# Designing a minibinder against a Bacteroidota metal-binding protein

The target is a metal-binding protein from Bacteroidota, or possibly one domain of it. Its binding site spans helices, strands and loops, mixing many lysines and arginines with polar and hydrophobic side chains.

Target sequence: MIKHIDIDDVALHQKIKQKEIVYGGNHNLKIYGTLQCKSGKRMKRENRVFFKTIEQAKKNGYRPCGHCLRADYKNWKNGLV

Starting minibinder, 88 residues: SKKRRRRIIRIIIKLIKIIKKFMKKRDYKKAKRLTKRAARLAEKLGDDYMLDDVVDQIERAVNLGEELNEPMDDLFDEIIELAKDLLN

The predicted pose of the binder on its target:
């Protein structure tokens, strides 16, 4: 997990290009989602975190966003599979 | 129906604003009661995972604010804007 406040814009861009960062999240809400999520655009830098994989996000106690990862949120909410 | 969904979303937005006011007063018990009211409204609509997510975010923000003894204004403002997006 990489905090947005701990990485500069050049390094962030490079890690996204290299697929070392694929998902974003909200540290306070414990929600992960896609990098293109509208909530991410509103999110303060202090609250934003980054993940390489869904498994990394889940290991850190994050749940899927009900807006940009709707199917995953449905499964999480219902306790299925 | 679409009209009923929009009405419920508007009520929930009003509840978030009231919850935010009680969080500023550090009245977490009242904030939690209003959060349960929002949750029951979302349940009445049924099968709306985006609205369920809004309610889950309200619950998390209230619980976190109680834990930190902080009003969490920025989180509630973000959740209000997310809920407003559902009206578009």
């Amino acid at each position: 997990m990489i905090k947005h406040i701990d990485i500069d814009d050049v390094a962030l861009h490079q890690k996204i290009k290299q697929k070392e960062i694929v998902y974003g999240g909200n540290h306070n809400l414990k929600i992960y989602g896609t990098l293109q999520c509208k909530s991410g655009k509103r999110m303060k830098r202090e609250n934003r975190v980054f993940f390489k994989t869904i498994e990394q996000a889940k290991k850190n106690g994050y749940r899927p966003c009900g807006h940009c990862l709707r199917a995953d949120y449905k499964n999480w909410k219902n306790g299925l599979v | 129906s679409k009209k009923r969904r929009r009405r419920i979303i508007r009520i929930i937005i009003k509840l978030i604003k009231i919850i935010k006011k009680f969080m500023k007063k550090r009245d977490y018990k009242k904030a939690k009661r209003l959060t349960k009211r929002a949750a029951r409204l979302a349940e009445k609509l049924g099968d709306d995972y985006m609205l369920d997510d809004v309610v889950d975010q309200i619950e998390r923000a209230v619980n976190l604010g109680e834990e930190l003894n902080e009003p969490m204004d920025d989180l509630f403002d973000e959740i209000i804007e997310l809920a407003k997006d559902l009206l578009n």

The binder meets the target with its helices 3 and 4. Each mutant is made from the current lead, the best design so far, and compared with it. Every structure and every effect on binding here comes from a prediction model, and none is measured.

## 1. What do Y49P, M50I and L68K do together in helix 3?

Result: This mutant is a better predicted binder than the starting design and becomes the current lead.

Binder P49 keeps the tyrosine's packing against target Y73 and K74 and adds R70. Binder I50 still touches target H67 and also reaches R70, though a backbone hydrogen bond to H67 goes. The new lysine only grazes target N28. Nearby, binder D47 gains a salt bridge to target K74. Compact side chains may fit this end of the site better, but no single mutation can take the credit.

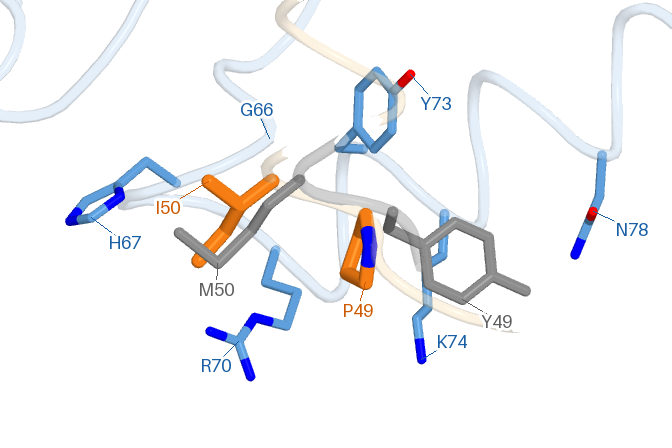
Y49P and M50I near target H67, R70, Y73 and K74, with old side chains in gray, new ones in orange and target residues in blue. The close-ups each come from a single predicted structure, whose polar contacts are dashed; the text counts only contacts that most of the models share.

## 2. How does E78Y in helix 4 fare?

Result: E78Y is superior by the score and is carried forward.

The glutamate hydrogen-bonds to target N26 and N47. Tyrosine gives up those bonds, lies against target L29, R42 and M43, and hydrogen-bonds to the backbone of S39. The likely advantage is that its ring covers hydrophobic surface while its hydroxyl can still serve a polar partner.

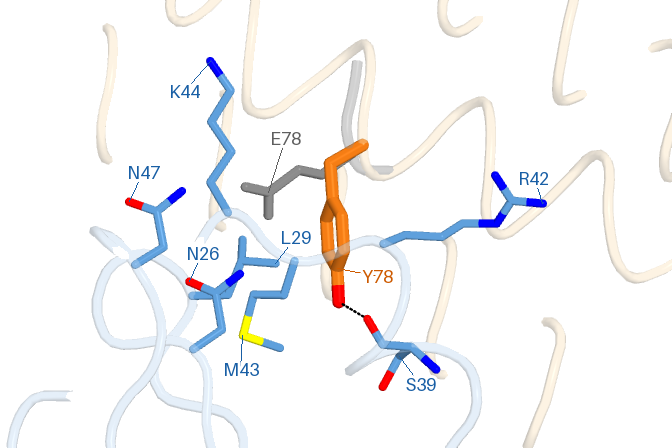
E78Y among target N26, L29, S39, R42, M43 and N47.

## 3. What happens with Q57L in helix 3?

Result: The mutant scores far below the current lead and is dropped.

Leucine touches target L29 and I31, just as glutamine does, so the local contacts do not explain the drop. Elsewhere, bonds rearrange, and binder D74 loses its salt bridge to target K44. A branched side chain may sit awkwardly here despite its hydrophobic neighbours.

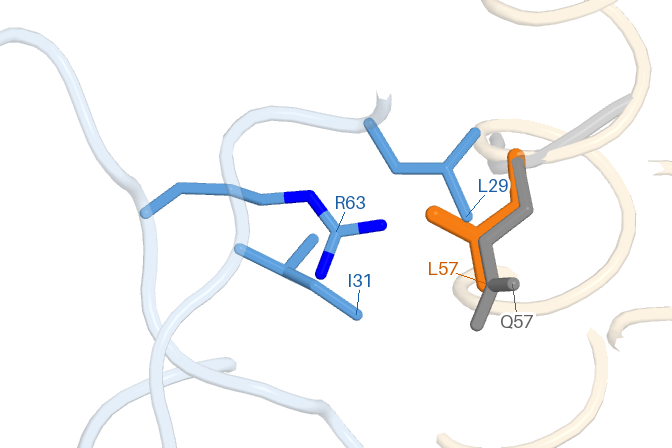
Q57L beside target L29, I31 and R63.

## 4. What is the combined effect of D47N, R60Y and L82F?

Result: The predicted effect is strongly negative, so the current lead stays.

In a binder loop, N47 loses the aspartate's faint contact with target K74. In helix 3, Y60 still rests on target L29 but lacks the arginine's hydrogen bond to that residue's backbone. In helix 4, F82 touches target S39 as leucine does. Removing the arginine also removes a like-charge encounter with target R63, yet the combination loses, and the blame cannot be divided.

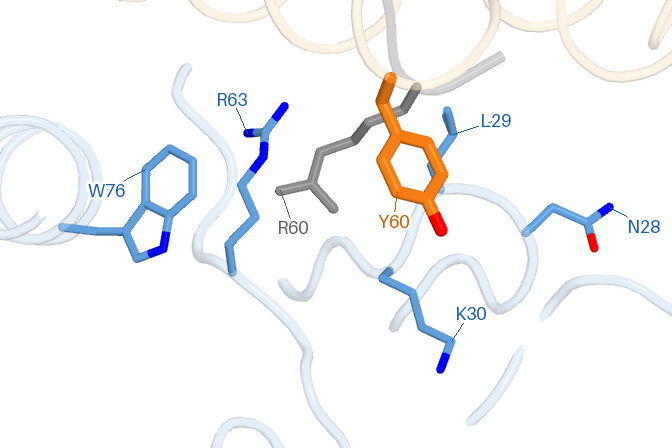
R60Y near target N28, L29, K30 and R63.

## 5. What does D53Y do in helix 3?

Result: D53Y is a far poorer predicted binder and is set aside.

In the current lead, binder D53 forms a salt bridge with target R63, hydrogen-bonds to the backbone of G66 and nestles against G66 and Y73. With tyrosine, the model cannot place the binder reliably. A bulky neutral ring is probably a poor substitute for a small carboxylate held so close to the target's backbone.

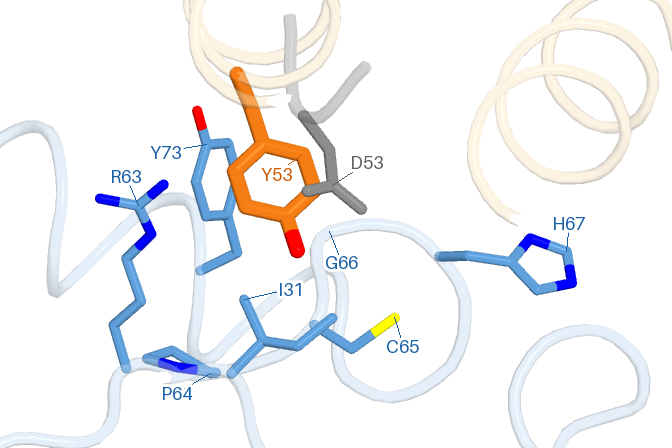
D53Y near target R63, G66, H67 and Y73.

## 6. How does L64V in helix 3 compare?

Result: L64V is inferior by the score and is not kept.

Binder L64 leans on target N28, which the shorter valine hardly reaches. Binder K68 picks up a hydrogen bond to N28, but the salt bridge from binder D74 to target K44 disappears. Leucine's extra reach seems useful, and valine is also less suited to helices.

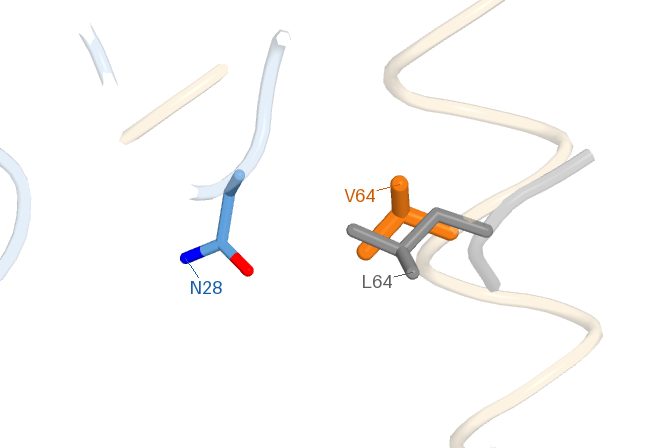
L64V next to target N28.

## 7. What follows from Y78R in helix 4?

Result: The mutation is predicted to destabilize the complex greatly, leaving the current lead in place.

Arginine preserves the hydrogen bond to the backbone of target S39 but loses the packing against L29, R42 and M43. That bond alone is apparently not enough. A positive charge may also be unwelcome beside target R42.

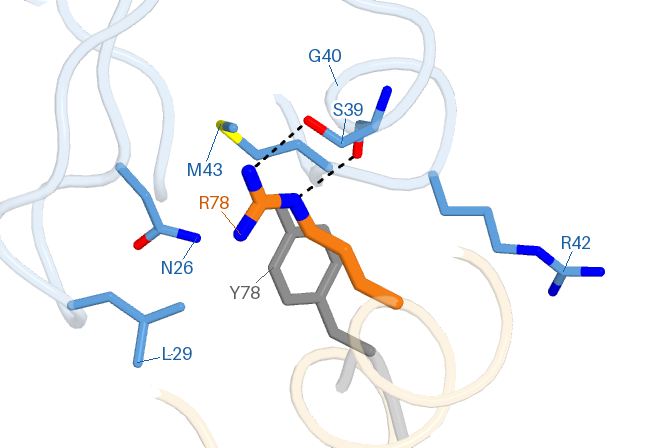
Y78R with target L29, S39, R42 and M43.

## 8. What does D53E change in helix 3?

Result: D53E scores far below the current lead and is discarded.

Glutamate keeps the charge and adds just one methylene, yet no dependable binding arrangement emerges. This suggests that meeting target R63 and the G66 backbone together requires aspartate's particular length.

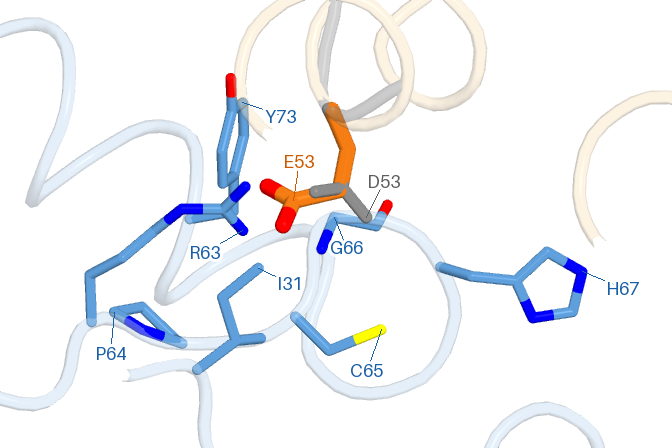
D53E laid onto the earlier design's pose, near target R63, G66 and Y73.

## 9. How do D52E, Q57M and L82M fare as a set?

Result: The set gives a poorer predicted binder and is not carried forward.

In helix 3, binder E52 stays against target Y73, now hydrogen-bonding through its backbone, but loses the aspartate's salt bridge to K77. Binder M57 keeps contact with target L29 and I31, and M82 in helix 4 with S39. The missing salt bridge is a possible cause, though this mutant cannot separate the three mutations.

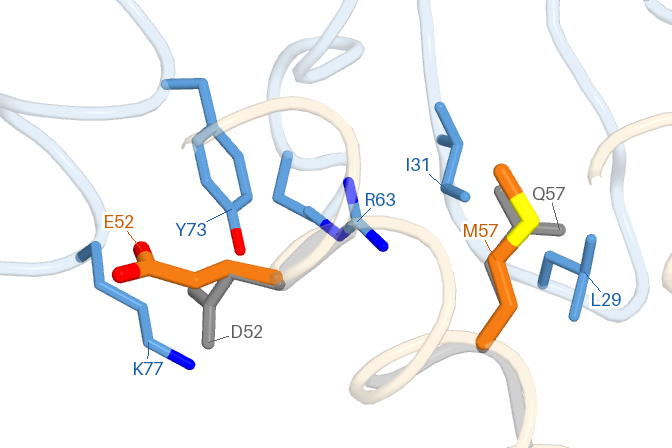
Q57M and D52E near target L29, I31, R63, Y73 and K77.

## 10. What is the effect of N63D in helix 3?

Result: N63D scores above the current lead and replaces it.

Neither residue at binder position 63 touches the target consistently, so direct contacts offer no explanation. Along the helix, bonds shift: binder D56 gains a hydrogen bond to target Y73, while binder D52 loses its salt bridge to target K77. The added negative charge may complement the positively charged site from a distance.

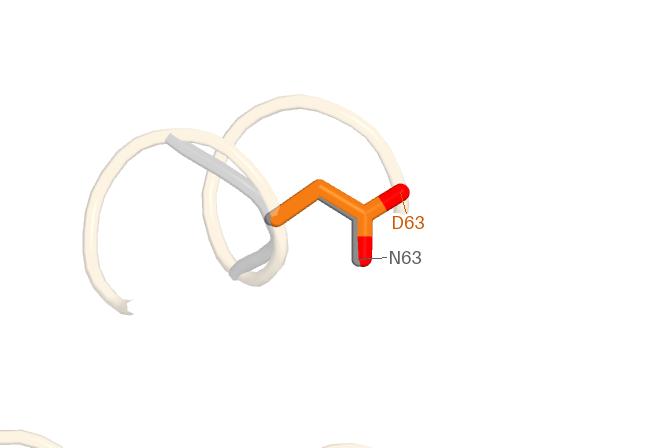
N63D on the binder, with no target residue close enough to be drawn.

## 11. What comes of Q57E in helix 3?

Result: Q57E is far inferior by the score, and the current lead stands.

The binder adopts a different pose, with E57 hydrogen-bonding to target H67 instead of resting on L29 and I31. Glutamate has nearly glutamine's shape, so its charge is the likely problem beside that hydrophobic pair.

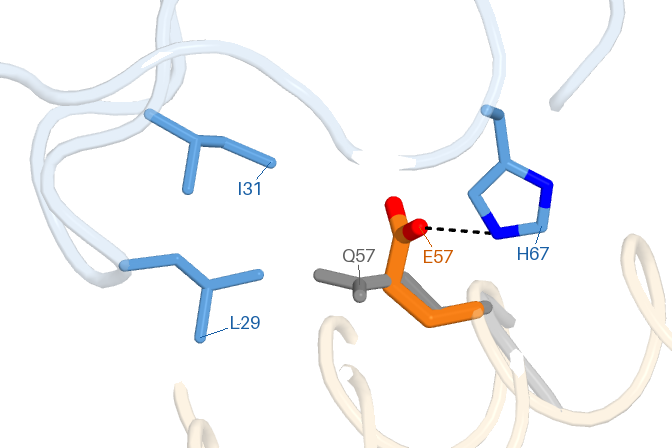
Q57E near target L29, I31 and H67, with the old binder laid onto the new pose.

## 12. What does Y78V do in helix 4?

Result: The predicted effect is large and negative, so tyrosine stays.

Valine only brushes target R42. The tyrosine's packing against target L29, S39 and M43 vanishes, along with its hydrogen bond to the S39 backbone. A hydrophobic side chain this short apparently cannot span the patch.

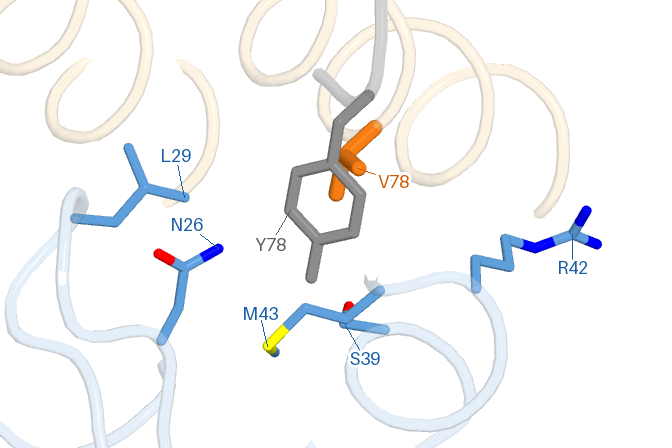
D-free close-up of Y78V near target L29, S39, R42 and M43.

## 13. How does D85Q in helix 4 turn out?

Result: This mutant is a much poorer predicted binder and is dropped.

Binder D85 lies against target R42 and forms a salt bridge with it, whereas neutral glutamine makes only glancing contact with K38 and R42. Among other rearrangements, binder D47 loses its salt bridge to target K74. The charge pair with R42 probably helps hold this end of helix 4.

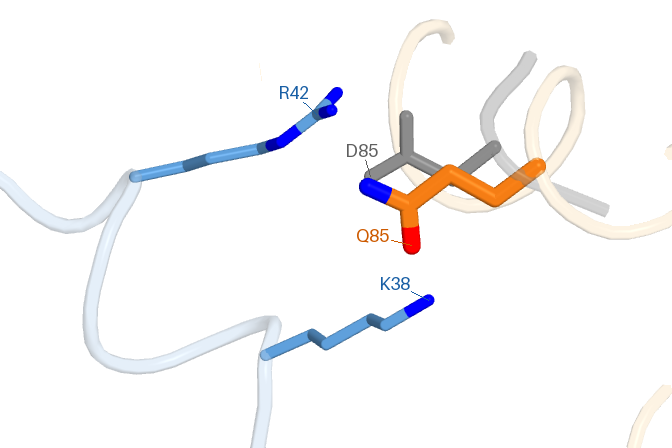
D85Q beside target K38 and R42.

## 14. What does Q57M do on its own?

Result: Q57M scores about level with the current lead, which is retained.

Like glutamine, methionine rests on target L29 and I31. Both are uncharged, flexible and unbranched near the backbone, which may be why methionine is tolerated where leucine and glutamate are not. The result also points toward D52E or L82M as the trouble in mutant 9, although that mutant lacks N63D.

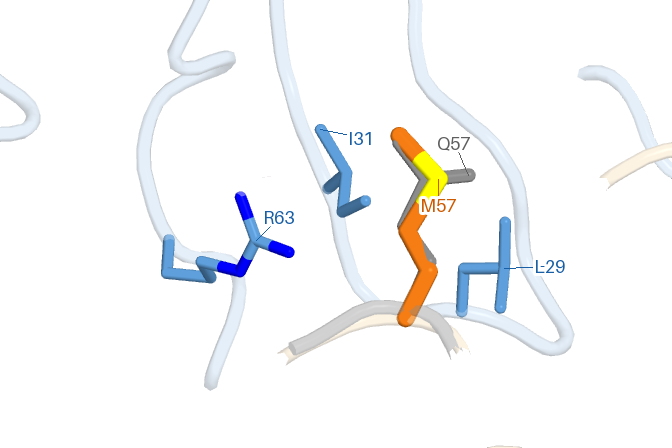
Q57M against target L29, I31 and R63.

## 15. How does Y78K in helix 4 compare?

Result: Y78K falls far below the current lead by the score and is rejected.

The model finds no trustworthy placement, so there are no new contacts to interpret. Lysine lacks the ring that covers target L29 and M43 and, like arginine, would bring positive charge toward target R42.

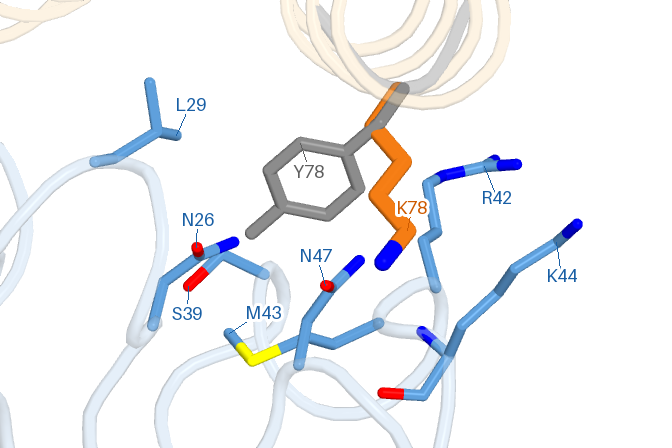
Y78K laid onto the earlier design's pose, near target L29, S39, R42 and M43.

## 16. What happens with P49F in helix 3?

Result: P49F is predicted to destabilize the complex, so proline is kept.

Phenylalanine touches target Y73 and K74 but not R70, and binder D47 loses its salt bridge to target K74. The starting tyrosine shows the same pattern. Proline, often comfortable at the start of a helix, may position the neighbouring loop better than an aromatic residue does.

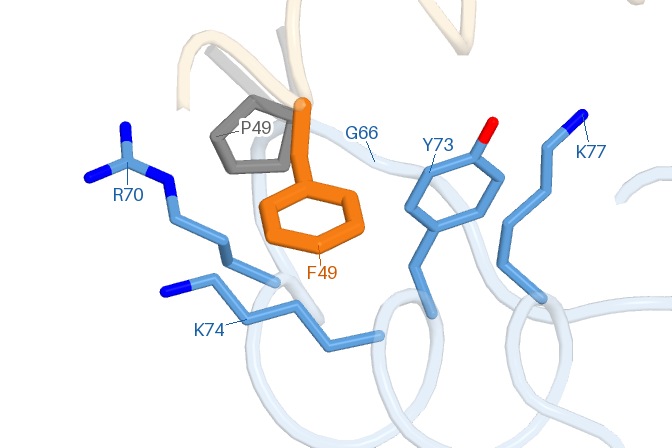
P49F near target R70, Y73 and K74.

## 17. What is the effect of D53N in helix 3?

Result: D53N scores far below the current lead and is not adopted.

Asparagine still hydrogen-bonds to the backbone of target G66, but the salt bridge to R63 becomes a plain hydrogen bond. Its contacts with target Y73 go, as do binder D56's bonds to target Y73 and K77. Taken with the glutamate and tyrosine mutants, this suggests the position needs both aspartate's size and its charge.

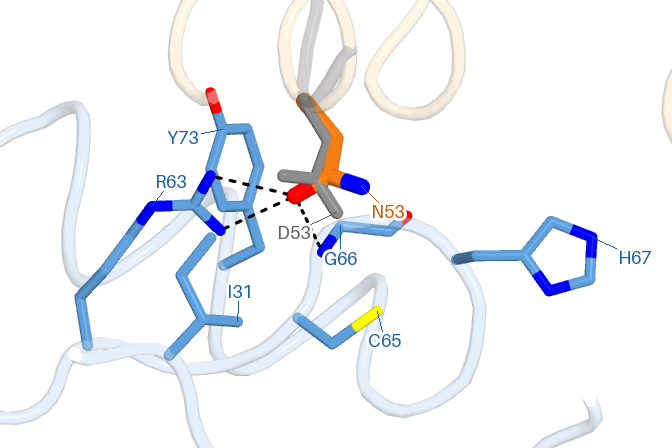
D53N among target R63, C65, G66 and Y73.

## The best design

Mutant 10 is the best overall, carrying Y49P, M50I, N63D, L68K and E78Y. It scores far above the starting design, and its interface is predicted with confidence.

Final sequence: SKKRRRRIIRIIIKLIKIIKKFMKKRDYKKAKRLTKRAARLAEKLGDDPILDDVVDQIERAVDLGEEKNEPMDDLFDYIIELAKDLLN

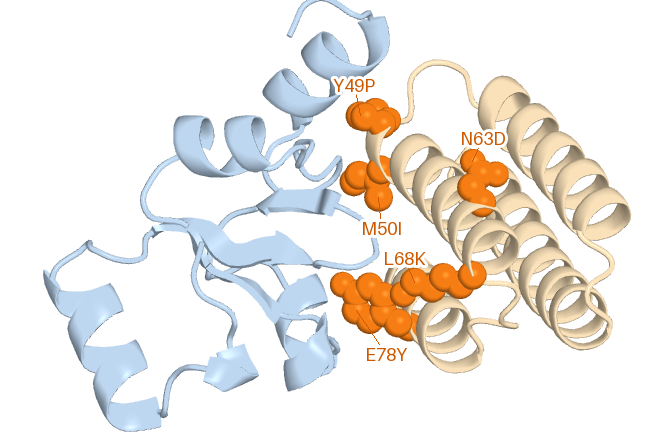
The whole final complex, with the target in pale blue, the binder in pale orange and side chains that differ from the start as orange spheres.

## What this target wants from a binder

The predictions favor three main anchors on the binder. Aspartate at 53 meets target R63 and the G66 backbone. Tyrosine at 78 covers target L29, R42 and M43 while bonding to the S39 backbone. Aspartate at 85 pairs with target R42.

Around these, they favor proline at binder position 49 against target R70, Y73 and K74, glutamine or methionine at 57 over target L29 and I31, and leucine at 64 against target N28. Binder D47, D56, D74 and E81 add modelled salt bridges to this basic surface, and aspartate at 63 is preferred even without direct contact.

The changes to avoid, by these predictions, are lengthening or neutralizing the aspartate at 53, putting a short or positive side chain at 78, and neutralizing 85. Leucine or glutamate at 57, valine at 64 and phenylalanine at 49 are also disfavored.